The starting design was a nanobody modelled against an HTH lysR-type domain-containing protein from Halomonas. Structures and binding outcomes alike were computed, and only experiment could confirm them. Residues are numbered sequentially along each chain.

Target sequence: MSRIPFPPLNTLRAFEAAARLGSFASAAQELSLTPAAVSHRIKELEGRLDIALFVRLPRGVLLTESGRRYYGRLSNVFTQIEQATKELRQQGVDGPLTLSAPHSFIH

Starting nanobody: EVQLVESGGGLVQPGGSLRLSCAASGFTISSYSMAWFRQAPGKEREFVAESFDEDLTNYGASVVGRFTMSRDDSKNTVYLQMNSLRAEDTAVYYCAAGDKYRPRRGFDYWGQGTLVTVSS

Structure prediction before any mutation:
Amino acid sequence: MSRIPFPPLNTLRAFEAAARLGSFASAAQELSLTPAAVSHRIKELEGRLDIALFVRLPRGVLLTESGRRYYGRLSNVFTQIEQATKELRQQGVDGPLTLSAPHSFIH
Amino acid sequence: EVQLVESGGGLVQPGGSLRLSCAASGFTISSYSMAWFRQAPGKEREFVAESFDEDLTNYGASVVGRFTMSRDDSKNTVYLQMNSLRAEDTAVYYCAAGDKYRPRRGFDYWGQGTLVTVSS
Repeated sequence: MSRIPFPPLNTLRAFEAAARLGSFASAAQELSLTPAAVSHRIKELEGRLDIALFVRLPRGVLLTESGRRYYGRLSNVFTQIEQATKELRQQGVDGPLTLSAPHSFIH
Repeated sequence: EVQLVESGGGLVQPGGSLRLSCAASGFTISSYSMAWFRQAPGKEREFVAESFDEDLTNYGASVVGRFTMSRDDSKNTVYLQMNSLRAEDTAVYYCAAGDKYRPRRGFDYWGQGTLVTVSS
């Protein structure tokens, strides 16, 4: 069976960073992008979903209700990726078998 | 008067478990994002967990899989269950309350903290 399509990962990462950091400028710094590039990725995401995720204010951004719920889900996804990467690096070249240990994979 | 009071900190051995509580008064937690942060000596304050409501909780990468945050809106209290504790988890743990629409950074109310020491 085909996988269900989802938005481009770079748009999701831009959204997650902007929501967590509170501005496109701060997200751009973290992602090594310009603020315009972050804004473009977020507009692309919102366009693909046909859902507004931010309220733009004169001095920053706030999440919409849809944005708040989407951020809550996406933040956990990126946290899991980050945790998996850290576990791999901690095991290094000496412990590949520990990657199959089930100790941290239940909520 | 708005207050957040943490409790349950203490000395625990590596690999052990500890449960922290945070009781809120002067406001209803159901309208807030509730969070745990921690600060080790000489380090910047670190995000631990945030609960936007009873069904949306996020974790920092250093604690995911080991810590579980929960909230009980009827008791106006949040909890942090800490398992598989490591020396690196030694810190003062702070409860915070803030704006649901500004994750990780919209916290207006903070407790005084409870010390957790993980040591042999």

The binder's CDR2 lay along the target helix running from E65 to Q83. Its D53 and D55 formed salt bridges with the target's R69, and D53 also reached R68. Binder F52 rested on target Y71, while framework residues met the helix's far end. In CDR3, Y101 paired its backbone with the target's strand residue L63, and R104 and R105 lay against the target's R20 to G22. This design was the first reference, the best so far against which each mutant was compared.

The first mutant, R104G with R105Q, was flagged for a large drop in predicted affinity. Binder R104 had hydrogen-bonded to the target's Y71 and S75, though it sat near the like charge of R20, and R105 had leaned on the target's L21 and G22. The mutant could not be placed reliably. Removing both arginines may have left CDR3 too little grip, but neither swap could be blamed alone.

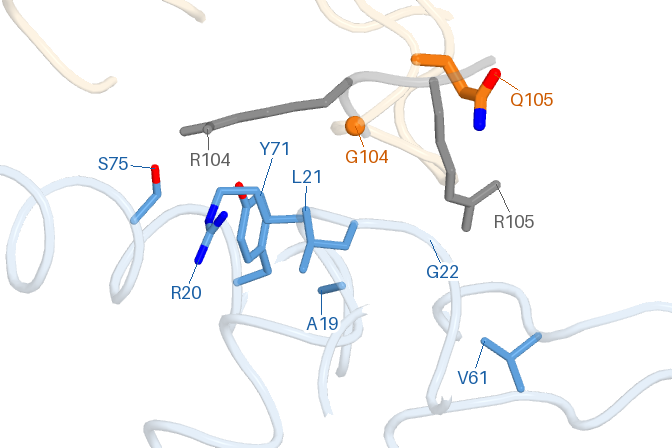
R104G and R105Q near target A19 to G22, Y71 and S75, with old side chains gray, new ones orange and target residues blue. Each close-up shows one of several predicted models, with close polar atoms joined by dashes; a bond that most other predictions lack is treated as absent in the text.

For this binder, F52Y, N58W and Y101W together were predicted to hinder binding severely. The original residues had met the target at Y71, at G72 and from L63 to R68, respectively. No dependable binding mode emerged. All three swaps added bulk, so crowding was a plausible cause.

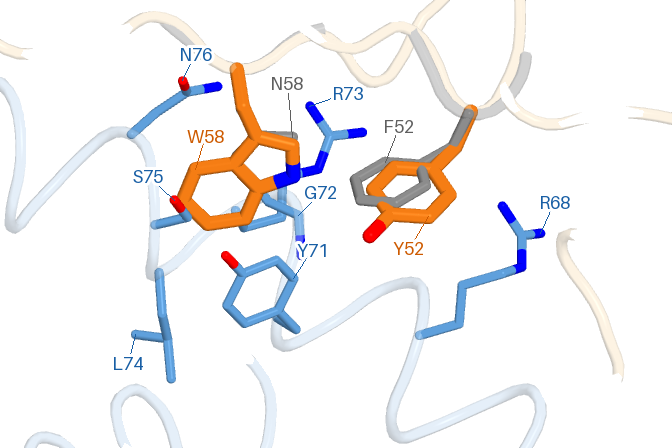
N58W and F52Y laid onto the earlier pose, beside target R68 and Y71 to N76.

D55S made the nanobody bind worse in the prediction. The aspartate had formed a salt bridge with the target's R69, which serine only grazed. A short, neutral side chain cannot supply that charge pairing, which probably explained the loss.

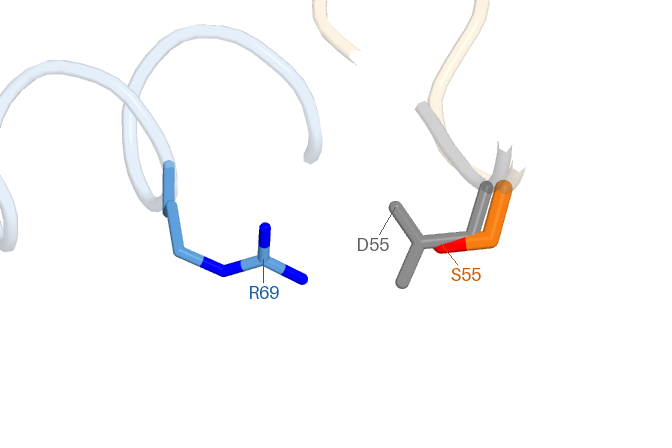
D55S beside target R69.

Together, D53E, D99N and R104G pushed predicted binding upward, and this mutant became the reference. Binder E53 kept the salt bridges to the target's R68 and R69, although it came near the like-charged E65. Position 99 had no lasting contact before or after. G104 gave up the arginine's hydrogen bonds to target Y71 and S75, escaped its repulsion with R20, and made a backbone-to-backbone hydrogen bond with A19.

Elsewhere, binder F52 gained contacts with target R68 and G72, while V64, R102 and P103 each lost some contact. Glycine may have let CDR3 settle closer, but the credit belonged to the set. R104G had also been in the first mutant, so its effect apparently depended on the accompanying swaps.

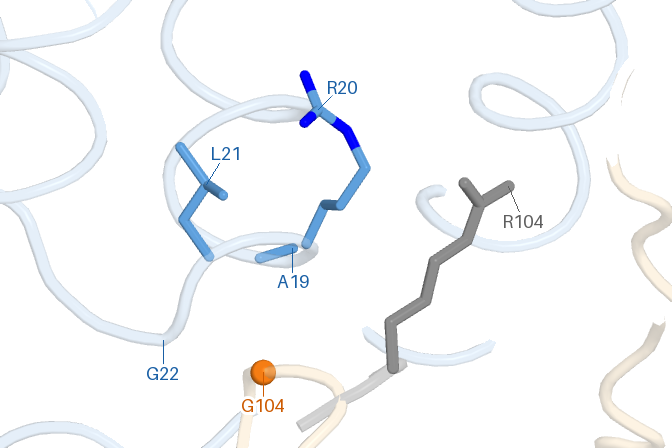
R104G near target A19 to G22, with the old binder laid onto the new pose.

The N58R mutant gained predicted affinity and became the new reference. The asparagine had touched the target's G72 and S75 and hydrogen-bonded to S75 and N76. Arginine lay against Y71 and S75 and hydrogen-bonded to both, and the backbone of binder Y59 picked up a bond to target N76. A long side chain with a polar tip seemed to suit this face of the helix, where it could both cover a ring and reach hydroxyl groups.

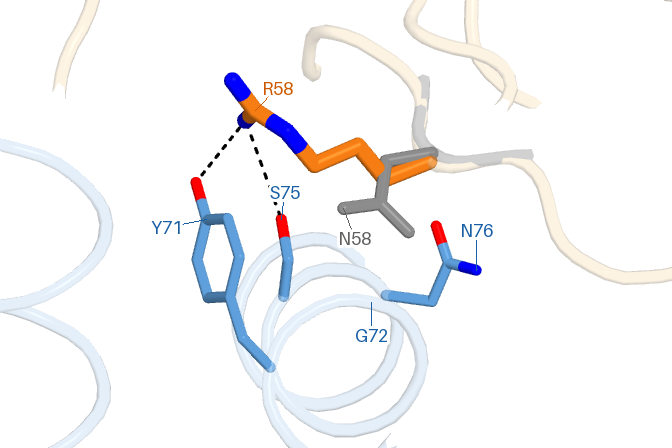
N58R beside target Y71, G72, S75 and N76.

S51F with R105G registered a rise in computed affinity, and both were carried forward into the reference. Binder S51 had made no persistent contact, whereas F51 hydrogen-bonded to the target's R68 through its backbone. Position 105 only brushed target R20 either way. The backbone of binder K100 also gained a bond to R68. Binder E53 lost both its salt bridge to R68 and its unfavorable approach to E65, and R58 lost its bond to target S75. Since the new bonds came from backbone, the benefit may have been a matter of loop positioning, with neither swap's share isolated.

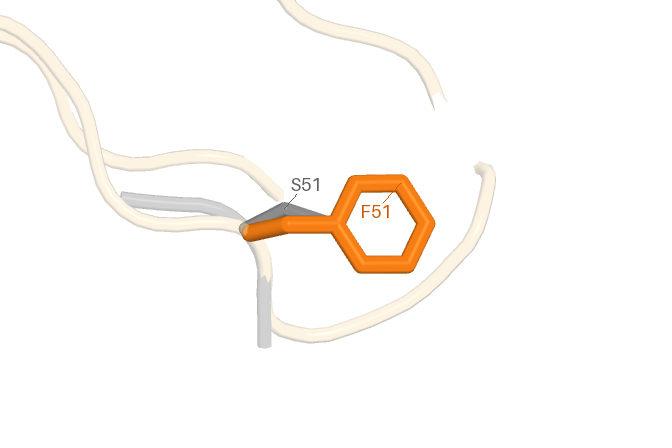
S51F, with no target residue close enough to be drawn.

For this binder, Y59I plus Y101Q greatly hindered predicted binding. Y59 had only skimmed the target's N76 and T79, and I59 made a backbone hydrogen bond to N76. Q101 kept the backbone pairing with target L63 and touched L62, but lost the tyrosine's spread across L63, T64, E65 and R68. Binder P103 also came away from target G22. Losing the broad aromatic surface was the likelier cause, suggesting that backbone pairing alone was not enough.

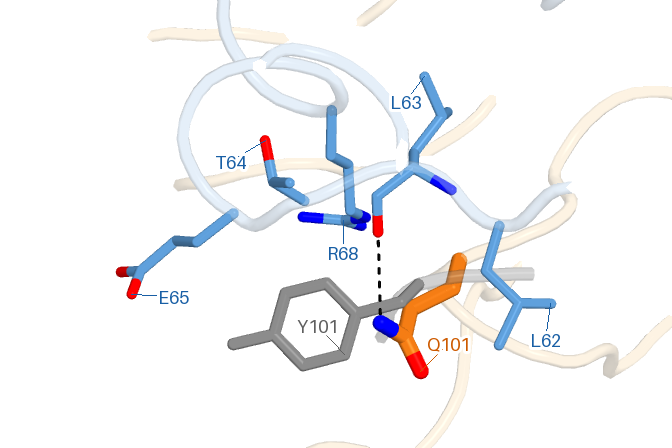
Y101Q beside target L62 to E65 and R68.

D55T and R58N made the design bind far worse in the prediction. By then binder D55 made only glancing contact with target R73, while R58 held Y71 and S75. The mutant had no trustworthy placement. Returning to asparagine undid an earlier gain, which probably contributed, though the threonine could also have mattered.

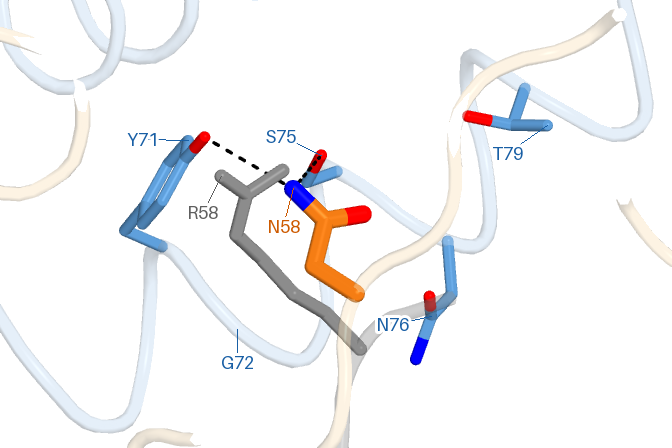
R58N beside target Y71, G72, S75, N76 and T79.

P103Y pushed predicted binding downward. The proline had nestled against the target's A19, G22 and V61. Tyrosine kept those contacts and added A18, S23, F54 and L63, but binder Y101 no longer rested against L63. The larger ring may have displaced its neighbor, or the loop may have missed proline's rigidity. Touching more of the target did not make a better design.

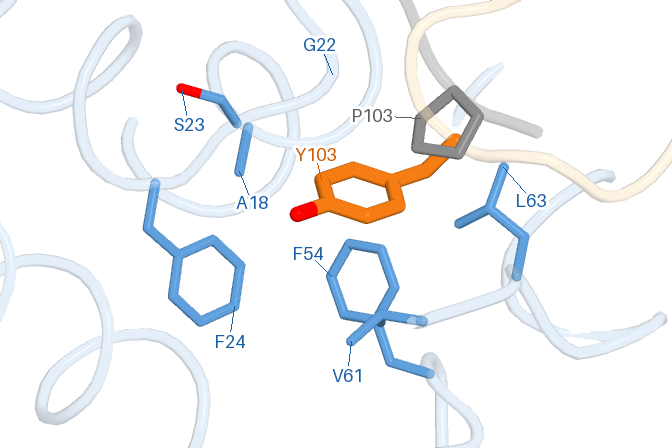
P103Y among target A18, G22 to F24, F54, V61 and L63.

The mutant carrying L56Y, R58F and Y59N was expected to lose a great deal of affinity. Binder L56 had covered the target's G72 and R73, R58 had bonded to Y71, and Y59 had been marginal. Its position on the target was left uncertain. Phenylalanine could not replace arginine's hydrogen bond, and two new rings might have crowded the helix.

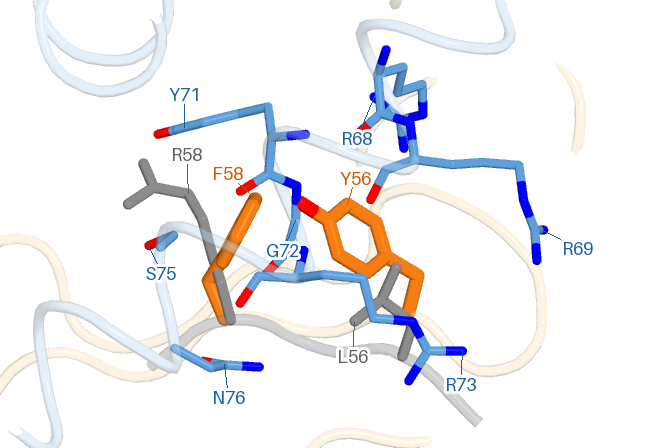
R58F and L56Y laid onto the earlier pose, near target R68, R69, Y71 to R73, S75 and N76.

F52S, R58Q and Y101M were flagged together for a steep fall in predicted affinity. Binder F52 had lain across the target's R68, Y71 and G72, R58 had held Y71 and S75, and Y101 had spanned L63 to R68. No convincing complex was modelled. Stripping both rings while shortening the arginine probably removed too much of the central contact surface.

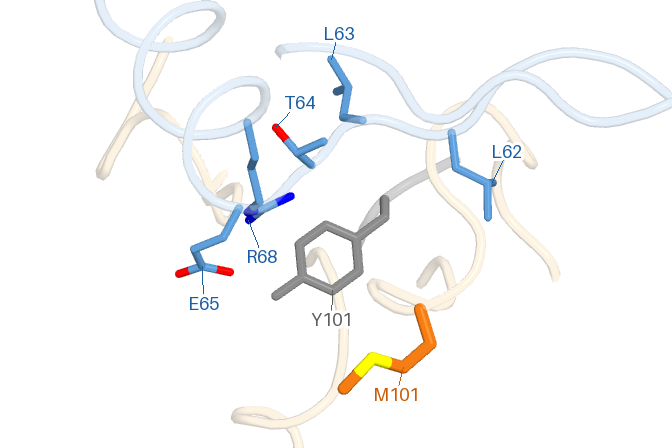
Y101M laid onto the earlier pose, beside target L62 to E65 and R68.

For this binder, S33T, L56F and Y101F were predicted to hinder binding heavily. In CDR1, T33 turned a faint contact with the target's R68 into a hydrogen bond. F56 kept the leucine's contacts with target G72 and R73 and added R69, and F101 retained the tyrosine's contacts and backbone pairing. The contacts did not explain the loss, so even these conservative swaps could not be assumed safe.

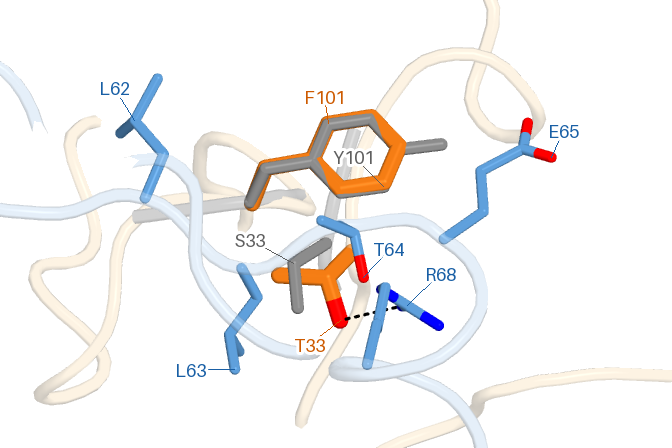
Y101F and S33T with target L62 to E65 and R68.

R58T made the nanobody a weaker predicted binder. Threonine touched the target's G72 and N76, giving up arginine's contacts with Y71 and S75 and the hydrogen bond to Y71. Small gains elsewhere, binder E53 against target R69 and P103 against L62, did not compensate. This single swap supported the inference that reach mattered at position 58.

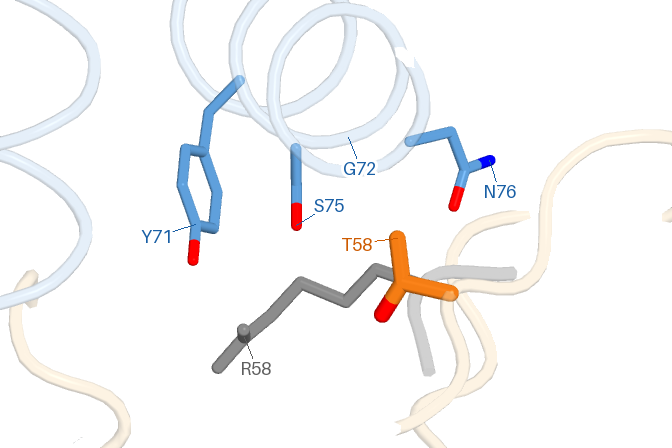
R58T beside target Y71, G72, S75 and N76.

Together, F51L, E53Q and L56G pushed predicted binding sharply downward. L51 lost the backbone bond to the target's R68, Q53 reduced the salt bridge with R69 to a neutral hydrogen bond and contact, and G56 left G72 and R73 uncovered. Binder F52 also slipped off target Y71, although R58 regained its bond to S75. The CDR2 grip appeared to loosen at several points at once.

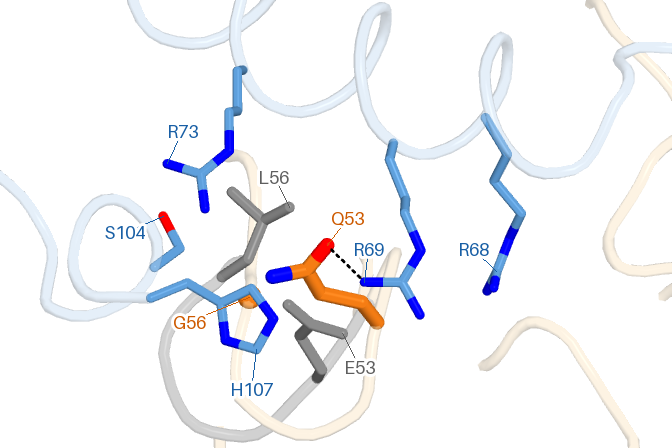
E53Q and L56G with target R68, R69, R73, S104 and H107, the old binder laid onto the new pose.

The mutant with F51D, F52T and L56A lost much of its predicted affinity. Those binder positions had supplied a backbone bond to the target's R68 and side-chain contact from R68 to R73. The mutant found no well-defined seat. Replacing three large hydrophobic residues with small or polar ones likely removed the surface that fitted CDR2 to the helix.

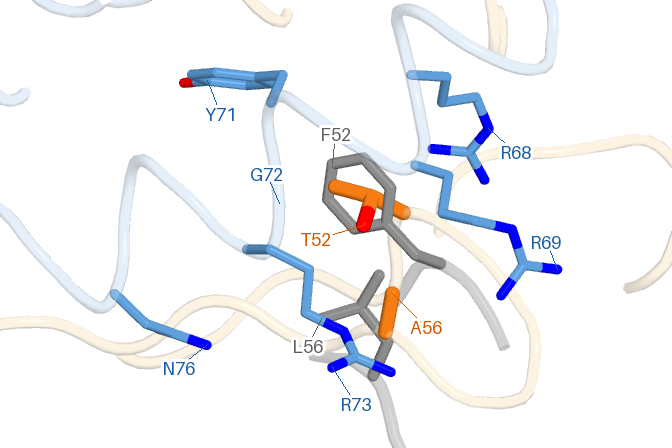
F52T and L56A near target R68, R69, Y71 to R73 and N76.

F52D with Y101I registered a large decline in computed affinity. The binder moved to a different pose, with D52 forming a salt bridge to the target's K43 and I101 just grazing P35. Their former contacts, from target L63 to G72, were gone. The two rings had probably helped hold the nanobody at its site, and a new charge pair elsewhere was no substitute.

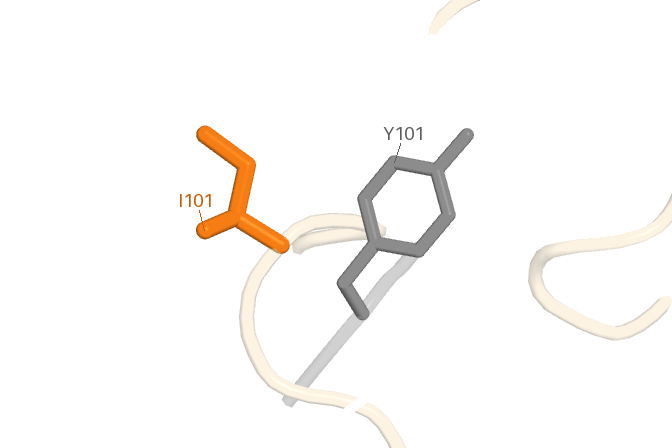
Y101I with the old binder laid onto the new pose, and no target residue close enough to be drawn.

The best design overall carried S51F, D53E, N58R, D99N, R104G and R105G. It was predicted to bind far better than the start, with a confidently modelled interface.

Final nanobody: EVQLVESGGGLVQPGGSLRLSCAASGFTISSYSMAWFRQAPGKEREFVAEFFEEDLTRYGASVVGRFTMSRDDSKNTVYLQMNSLRAEDTAVYYCAAGNKYRPGGGFDYWGQGTLVTVSS

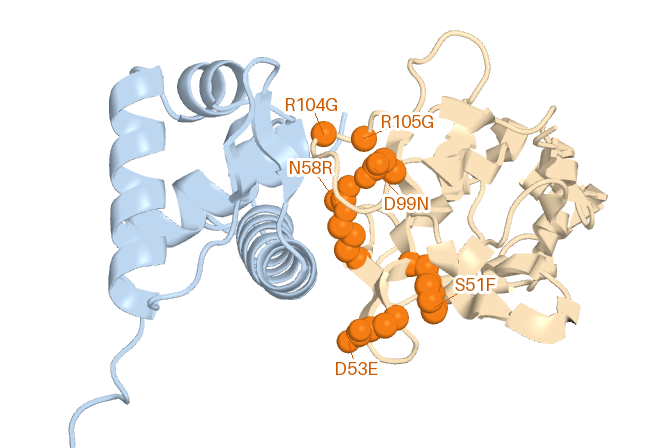
The whole final complex, with the target pale blue, the binder pale orange and side chains that differ from the start as orange spheres.

The predictions favored a binder that gripped the target's R68 to N76 with CDR2 and its L63 strand and A19 corner with CDR3. On the binder, that meant acidic E50 and E53 facing target R68 and R69, with backbone bonds from F51 and K100 to R68 and from T57 to N76. Arginine was the preferred residue at 58, reaching target Y71 and S75. F52, L56 and Y101 supplied the broad hydrophobic contact, and every mutant that altered them fared far worse, though always with several swaps at once. At the CDR3 tip, the predictions favored compact P103 and a glycine at 104 whose backbone could meet target A19. They argued against shortening R58, enlarging P103, removing an acid while it paired with target R69, or trading away the rings at 52 and 101.